Side-chain substitutions in a minibinder against a Lar family protein

The target was the Lar family restriction alleviation protein of Clostridium symbiosum, or possibly one domain of it: MTQIIEVNNLKPCPFCGGEAELRTQENPFGHMTARITCKRCHCTSPILMEGHTVGFVGKPSRYVSLDECVKAAIERWNLRKGESA

The starting binder had 92 residues: SNSSGFPYIPDVDITILDDGTTKIVNVFFQDLDGNKSKVKVVKKADGTITLDLYEVDPDTGDETFLRSRTMKLDTDSDDDLIMFAEMLYQNQ

Co-folded model of the target and the binder:
Amino acid sequence: MTQIIEVNNLKPCPFCGGEAELRTQENPFGHMTARITCKRCHCTSPILMEGHTVGFVGKPSRYVSLDECVKAAIERWNLRKGESA
Amino acid sequence: SNSSGFPYIPDVDITILDDGTTKIVNVFFQDLDGNKSKVKVVKKADGTITLDLYEVDPDTGDETFLRSRTMKLDTDSDDDLIMFAEMLYQNQ
Repeated sequence: MTQIIEVNNLKPCPFCGGEAELRTQENPFGHMTARITCKRCHCTSPILMEGHTVGFVGKPSRYVSLDECVKAAIERWNLRKGESA
Repeated sequence: SNSSGFPYIPDVDITILDDGTTKIVNVFFQDLDGNKSKVKVVKKADGTITLDLYEVDPDTGDETFLRSRTMKLDTDSDDDLIMFAEMLYQNQ
């Protein structure tokens, strides 16, 4: 199920300048996901997935909540090269 | 974790190979720098799904194979196949 959540602090789309929105949806494996999508040109941030991260030696798996995915998606969308001026 | 935060445009080109057993979905991607990629998804009737990632030369259209992933999931949803393609693309 896809949910569209209005977020007031999203920068305009870097491709077309259109308004962006936060989307959450369940993937086919039953994990919730979050991404930012432009309403006009449909460009999107990377999909961030709720659940346990892949663990490896020296860095064990941890759980990432949907709320954490949402915050990260917004942060990545707003953090852009050339925006510091 | 380092360069994976750039937005991209997925552009879906669905080709159905109708021999009754195989479905092919091609998903094209373009990032802010103009780099292009393609994931070719092949789903067989037994639920075997193969995803092949290519880099696409933006000037010539030449495709360079990068990696492949195989999985098994009995799904009839094109949206599921497109999401698998997107996840392979973003995790490169």

The site consisted mostly of target loops. The binder's N-terminal loop lay against target Pro14, Phe15, Cys43 and Trp77 and paired backbones with Thr44. Its helix ran from target Pro28 and Phe29 to Pro46 and Ile47, with binder Glu86 forming a salt bridge to target Arg35. Every structure and binding outcome here was predicted by computer, and none was measured. Each round altered the baseline, meaning the best design up to that point.

1. We began with G5N/I9L. Binder Gly5 had grazed target Pro46 and Arg76, while binder Ile9 rested on target Phe15 and Cys43. The predicted effect on binding was negative, so the starting design stayed. The variant could not be placed reliably on the target, which left no contacts to explain the loss.

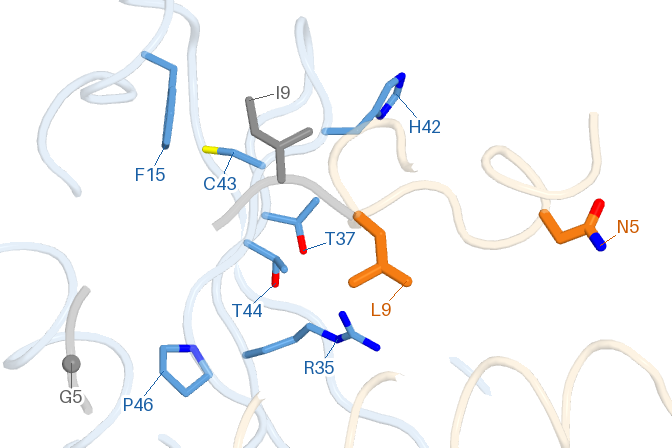
G5N/I9L is overlaid on the earlier pose near target Phe15, Cys43 and Pro46, with old side chains gray, new ones orange and target residues blue. These views use one predicted model apiece and draw its polar contacts as dashes; the discussion ignores those that don't recur across predictions.

2. P7Y replaced a binder loop proline that lay against target Pro14 and Trp77. Carrying it, the design was predicted to be a far stronger binder, and it became the baseline. Tyr7 took over binder Tyr8's backbone hydrogen bond to target Thr44, while binder Phe6 reached target Pro14 and binder Leu73 met target Phe29. The loop had apparently slipped by one residue. Proline lacks a backbone NH, so removing it may have allowed this pairing.

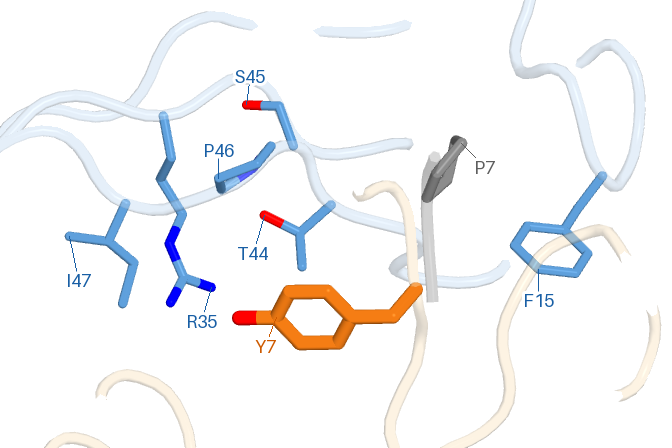
P7Y is shown near target Thr44, Ser45 and Pro46, with the old binder overlaid on the new pose.

3. Next came S4N/Y8V. Binder Ser4 had only brushed target Arg76, and binder Tyr8 now sat on target Phe15 and Cys43. Modelled binding surpassed that of the baseline, and both substitutions were kept. Val8 held the same partners, while Asn4 hydrogen-bonded with target Arg76 and the backbone of Leu79. Binder Met71 also settled against target Phe29. The added hydrogen bonds plausibly helped, although neither substitution was tested alone.

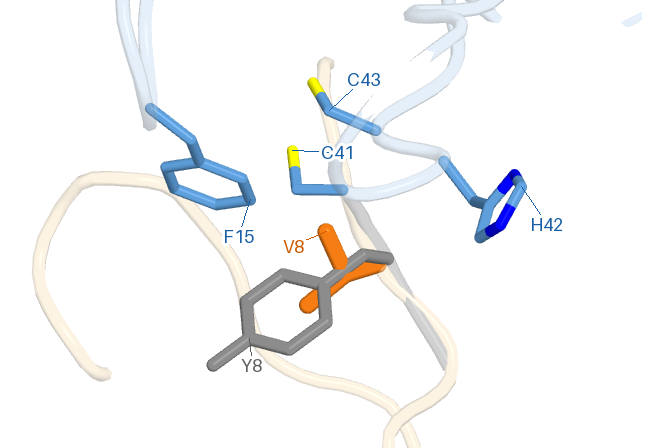
Y8V is shown beside target Phe15, Cys41, His42 and Cys43.

4. N4S/F84Y changed that hydrogen-bonding asparagine and a binder helix phenylalanine that covered target Pro28 and Phe29. The computed verdict was reduced binding, and the baseline stood. Tyr84 kept both neighbours, but Ser4 made no lasting contact, and binder Met71 left target Phe29. This fitted a useful role for Asn4, though the new hydroxyl beside a nonpolar patch might also have carried a cost.

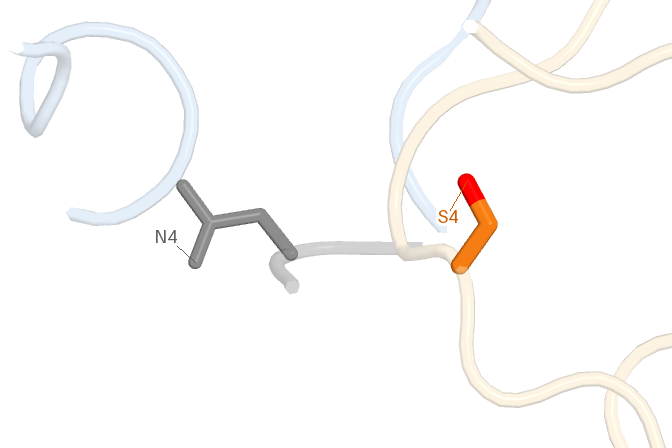
N4S is shown with the old binder overlaid on the new pose and no target residue near enough to draw.

5. In L32F/Q90F, two positions became aromatic. Binder Leu32 had leaned on target Pro14 and Phe15, while binder Gln90 touched target Pro46 and Ile47 and hydrogen-bonded to the Ile47 backbone. The variant was predicted to bind far less strongly and was dropped. No trustworthy arrangement of the complex emerged. Either ring might have crowded the interface, and a phenylalanine side chain could not supply glutamine's hydrogen bond.

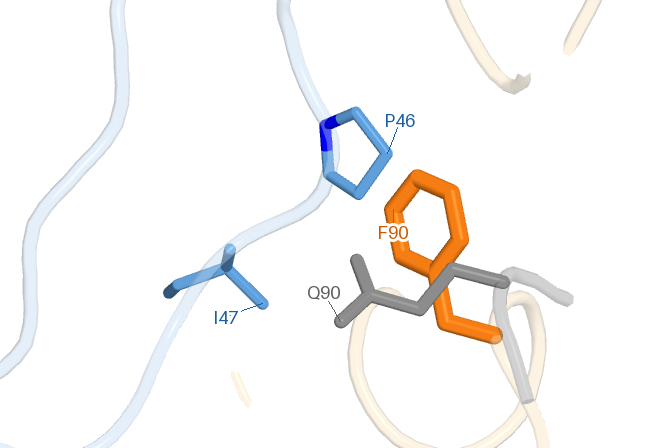
Q90F is shown beside target Pro46 and Ile47.

6. D80W replaced a binder helix aspartate that rested on target Pro28. Its predicted effect on binding was roughly neutral, so Asp80 remained. Tryptophan touched the same proline and found no further partner, suggesting that neither the negative charge nor extra bulk mattered much here.

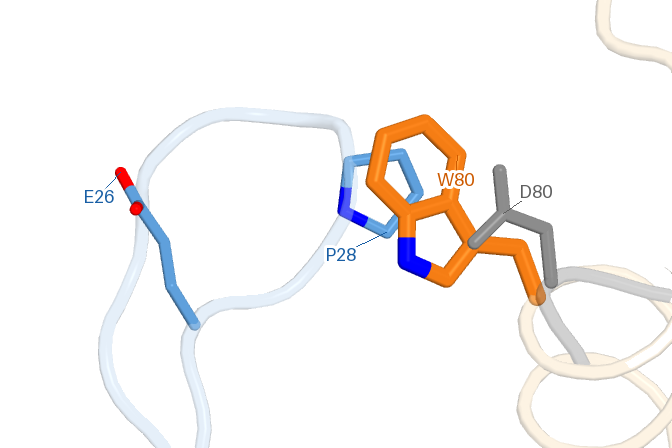
D80W is shown beside target Glu26 and Pro28.

7. D31E/M87F altered two marginal contacts, binder Asp31 near target Phe15 and binder Met87 near target Ile47. With this pair, the design was expected to be a weaker binder, and it was set aside. Glu31 stayed marginal, while Phe87 made fuller contact with Ile47. The contacts did not explain the decline, a reminder that added packing need not improve a design.

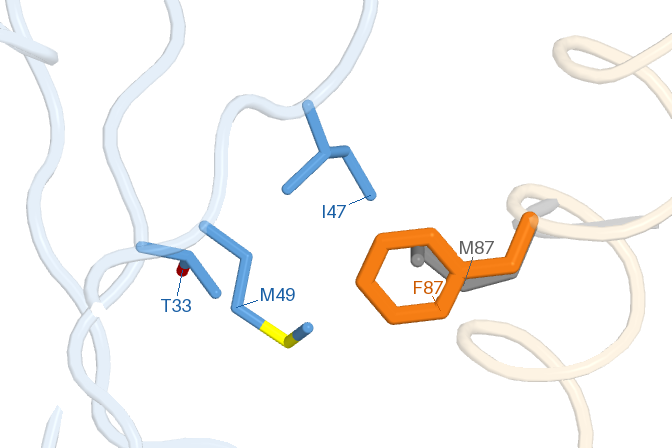
M87F is shown among target Thr33, Ile47 and Met49.

8. I49V/F84L trimmed two binder side chains. Ile49, in a strand, had no consistent contact with the target, and Phe84 lay over target Pro28 and Phe29. Predicted binding exceeded that of the baseline, and both were carried forward. Val49 remained out of contact, and Leu84 kept the same partners. Leucine may have fitted this nonpolar loop better than a ring, but an indirect contribution from Val49 could not be excluded.

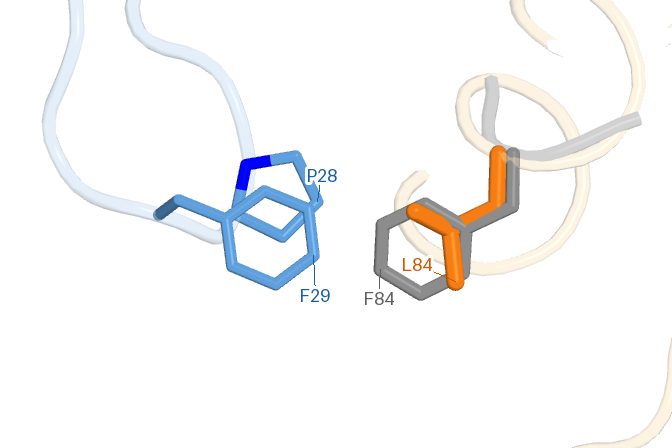
F84L is shown against target Pro28 and Phe29.

9. S3W/G5F put large rings into the binder's N-terminal loop. Ser3 had no regular partner, and Gly5 skimmed target Thr44, Pro46 and Arg76. The modelled verdict was reduced binding, so neither was kept. Trp3 reached target Arg76 and Lys81, while Phe5 made only glancing contact. Binder Asn4 lost part of its hydrogen bonding and binder Phe6 lost target Arg76, so the added bulk seemed to disturb its neighbours.

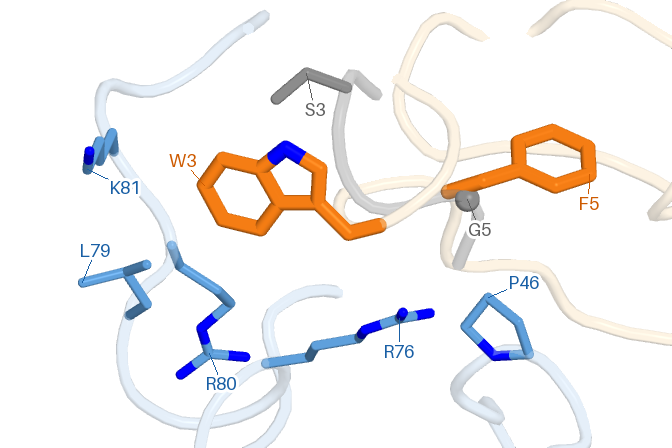
S3W/G5F is shown near target Pro46, Arg76, Leu79 and Lys81.

10. We then came to F6L/L84F. Binder Phe6 had nestled among target Pro14, Ser45, Arg76, Trp77 and Arg80, with binder Leu84 on target Pro28 and Phe29. The computed effect on binding was negative, and the baseline held. Leu6 gained target Cys43 but lost both arginines. Phe84 kept its partners, yet binder Met71, Leu73 and Met83 each lost packing, even as binder Tyr7 gained a hydrogen bond to target Arg35. Shorter reach at position 6 or greater bulk at 84 could have been responsible.

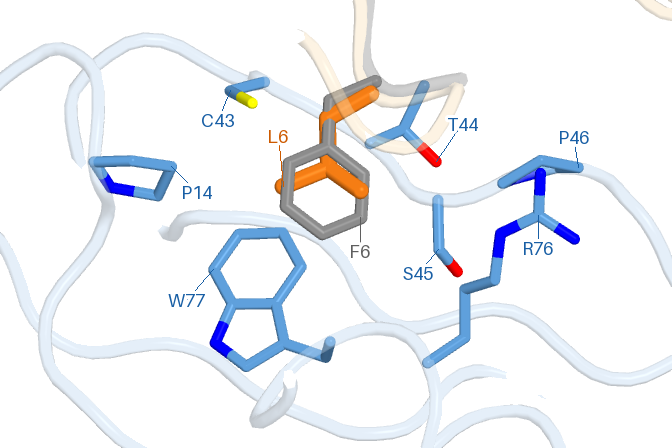
F6L is shown among target Pro14, Cys43, Ser45, Arg76 and Trp77.

11. M83D/Q90M changed the binder helix, where Met83 had spanned target Gln25, Asn27 and Ile47, and Gln90 had bonded to the Ile47 backbone. Carrying both, the design was predicted to be a far weaker binder and was discarded. Its position on the target was uncertain. Burying a carboxylate at 83 or losing the amide at 90 was a plausible cause.

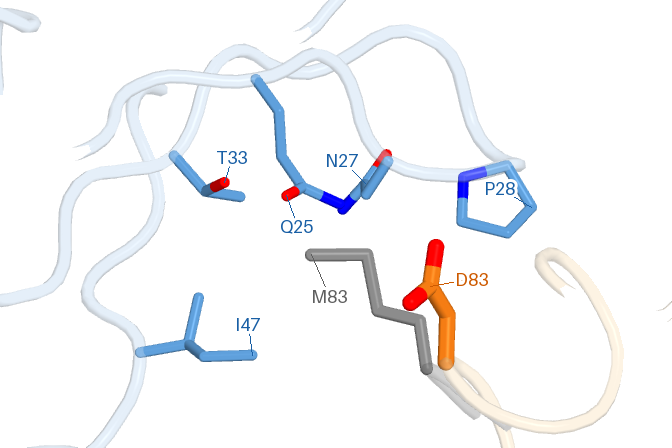
M83D is shown near target Gln25, Asn27 and Ile47.

12. F6Y/Q90D added a hydroxyl to the binder ring beside target Arg76 and Trp77, and replaced the glutamine on target Pro46 and Ile47. Modelled binding trailed far behind that of the baseline, which stayed. Tyr6 exchanged target Arg76 for Pro46, and binder Asn4 lost its bond to target Leu79. Asp90 retained a hydrogen bond to the Ile47 backbone but no longer packed against that residue. A short, charged side chain may have suited this nonpolar spot poorly, though both sites had changed.

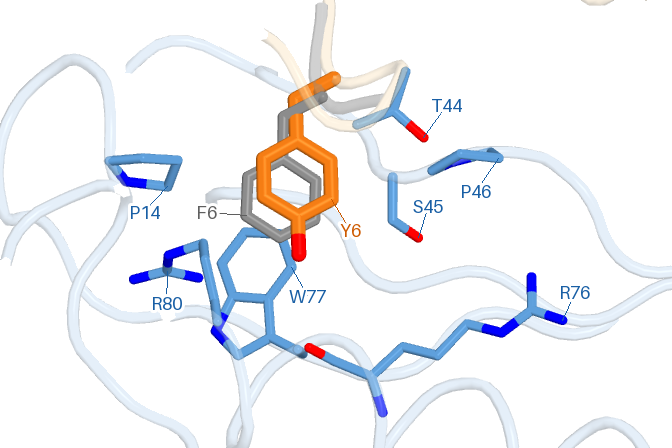
F6Y is shown among target Pro14, Pro46, Arg76, Trp77 and Arg80.

13. F6Y/L73D paired the same ring substitution with a change at binder Leu73, which rested on target Pro28. The predicted verdict was reduced binding, and neither was adopted. Tyr6 again traded target Arg76 for Pro46, Asp73 scarcely reached Pro28, and binder Asn4 lost hydrogen bonds to target Arg76 and Leu79. The recurring disturbance at Asn4 cast suspicion on tyrosine, without separating its cost from that of Asp73.

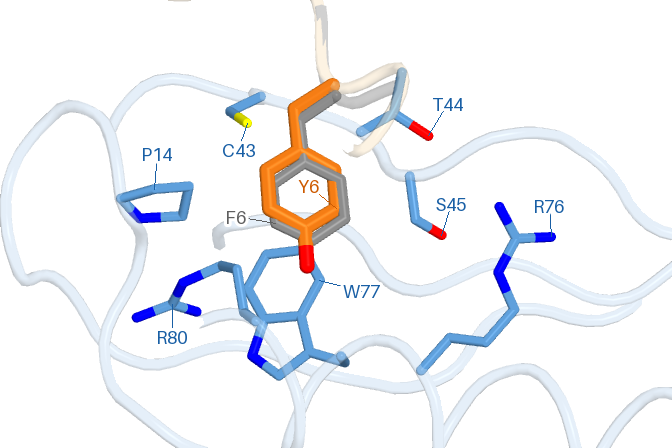
F6Y is shown near target Pro14, Ser45, Arg76 and Trp77.

14. Q90A alone shortened the binder glutamine that engaged target Pro46 and Ile47. The variant was expected to bind less strongly, so Gln90 stayed. Alanine still touched Pro46 but lost both the packing and the hydrogen bond at Ile47. This single substitution suggested that glutamine contributed through its reach, its amide or both.

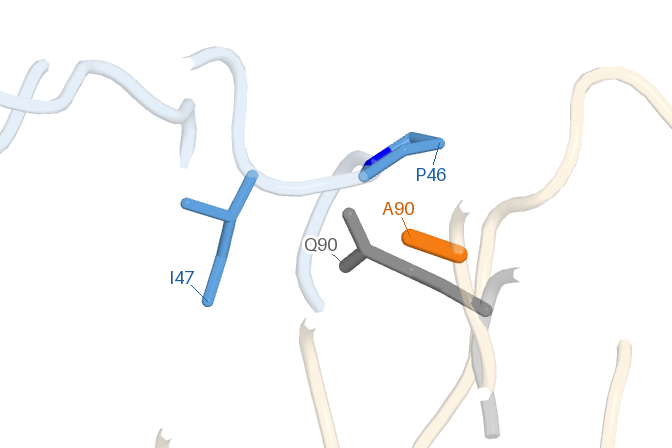
Q90A is shown beside target Pro46 and Ile47.

15. F6W enlarged the binder ring lying among target Pro14, Ser45, Arg76, Trp77 and Arg80. The predicted effect on binding was negative, and Phe6 was retained. Tryptophan kept all of those partners except Arg76. Leucine and tyrosine had lost that contact too, so phenylalanine seemed the best match for the shape of this site.

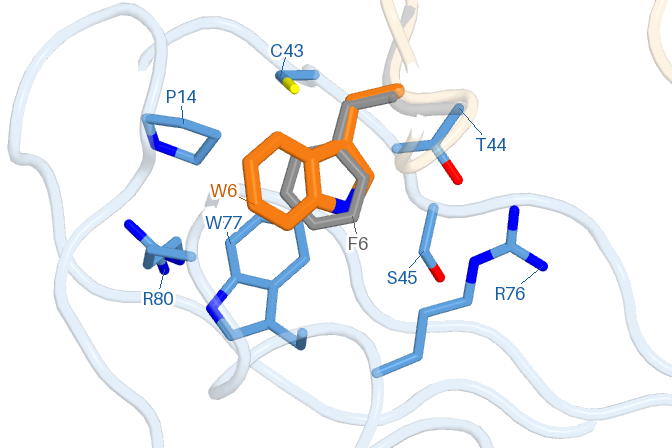
F6W is shown among target Pro14, Ser45, Arg76, Trp77 and Arg80.

16. V8G/F28Y changed binder Val8, which sat on target Phe15 and Cys43, and binder Phe28, a strand residue with no persistent target contact. With these, the design was computed to be a weaker binder, and the baseline stood. Gly8 merely brushed Cys43, and Tyr28 remained out of contact. Binder Asn4 lost its bond to target Leu79, and binder Phe6 left target Arg80. Glycine probably loosened the loop as well as removing packing, although Tyr28 might have contributed.

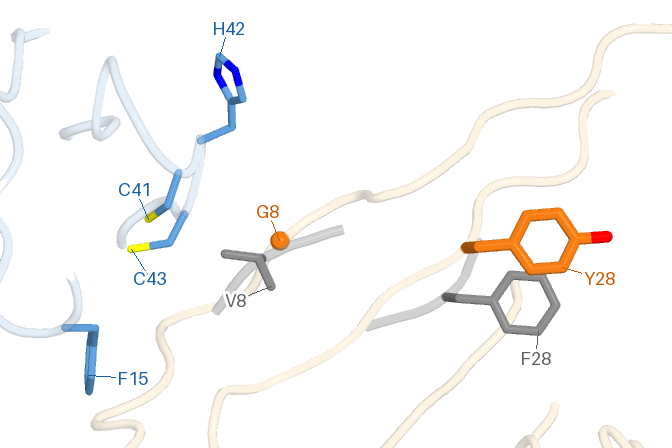
V8G/F28Y is shown with target Phe15, Cys41, His42 and Cys43.

The best design overall came from round 8, carried S4N/P7Y/Y8V/I49V/F84L, and was predicted to bind far better than the start: SNSNGFYVIPDVDITILDDGTTKIVNVFFQDLDGNKSKVKVVKKADGTVTLDLYEVDPDTGDETFLRSRTMKLDTDSDDDLIMLAEMLYQNQ

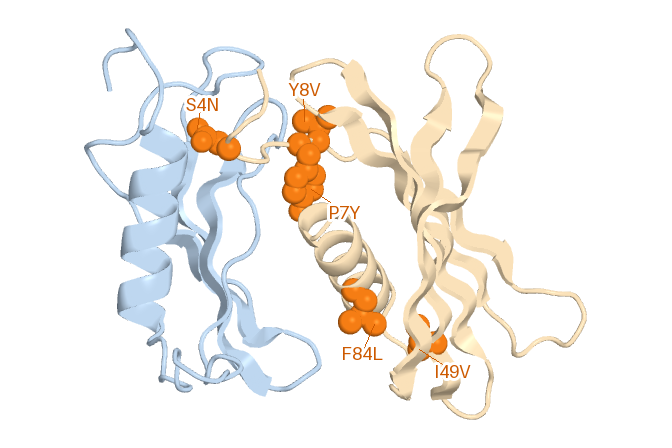
The whole final complex is shown with the target pale blue, the binder pale orange and side chains that differ from the start as orange spheres.

So what did this target want? In the binder's N-terminal loop, the predictions favored tyrosine over proline at 7, with its backbone paired to target Thr44, the clearest gain from any single substitution. Around it they favored Asn4 for hydrogen bonds to target Arg76 and Leu79, Phe6 among target Pro14, Arg76 and Trp77, and a compact nonpolar Val8 on target Phe15 and Cys43. Binder Leu32 completed that patch.

Along the binder helix, the preferred design had Met83 across target Gln25, Asn27 and Ile47, Leu84 on target Pro28 and Phe29, and the long, neutral Gln90 at target Ile47. Binder Glu86 kept its salt bridge but was never varied, and position 80 tolerated tryptophan. The predictions argued against replacing binder Phe6 or Gln90 and, on the evidence of paired substitutions only, against large rings at 3 and 5, glycine at 8, and aspartate at 73 or 83.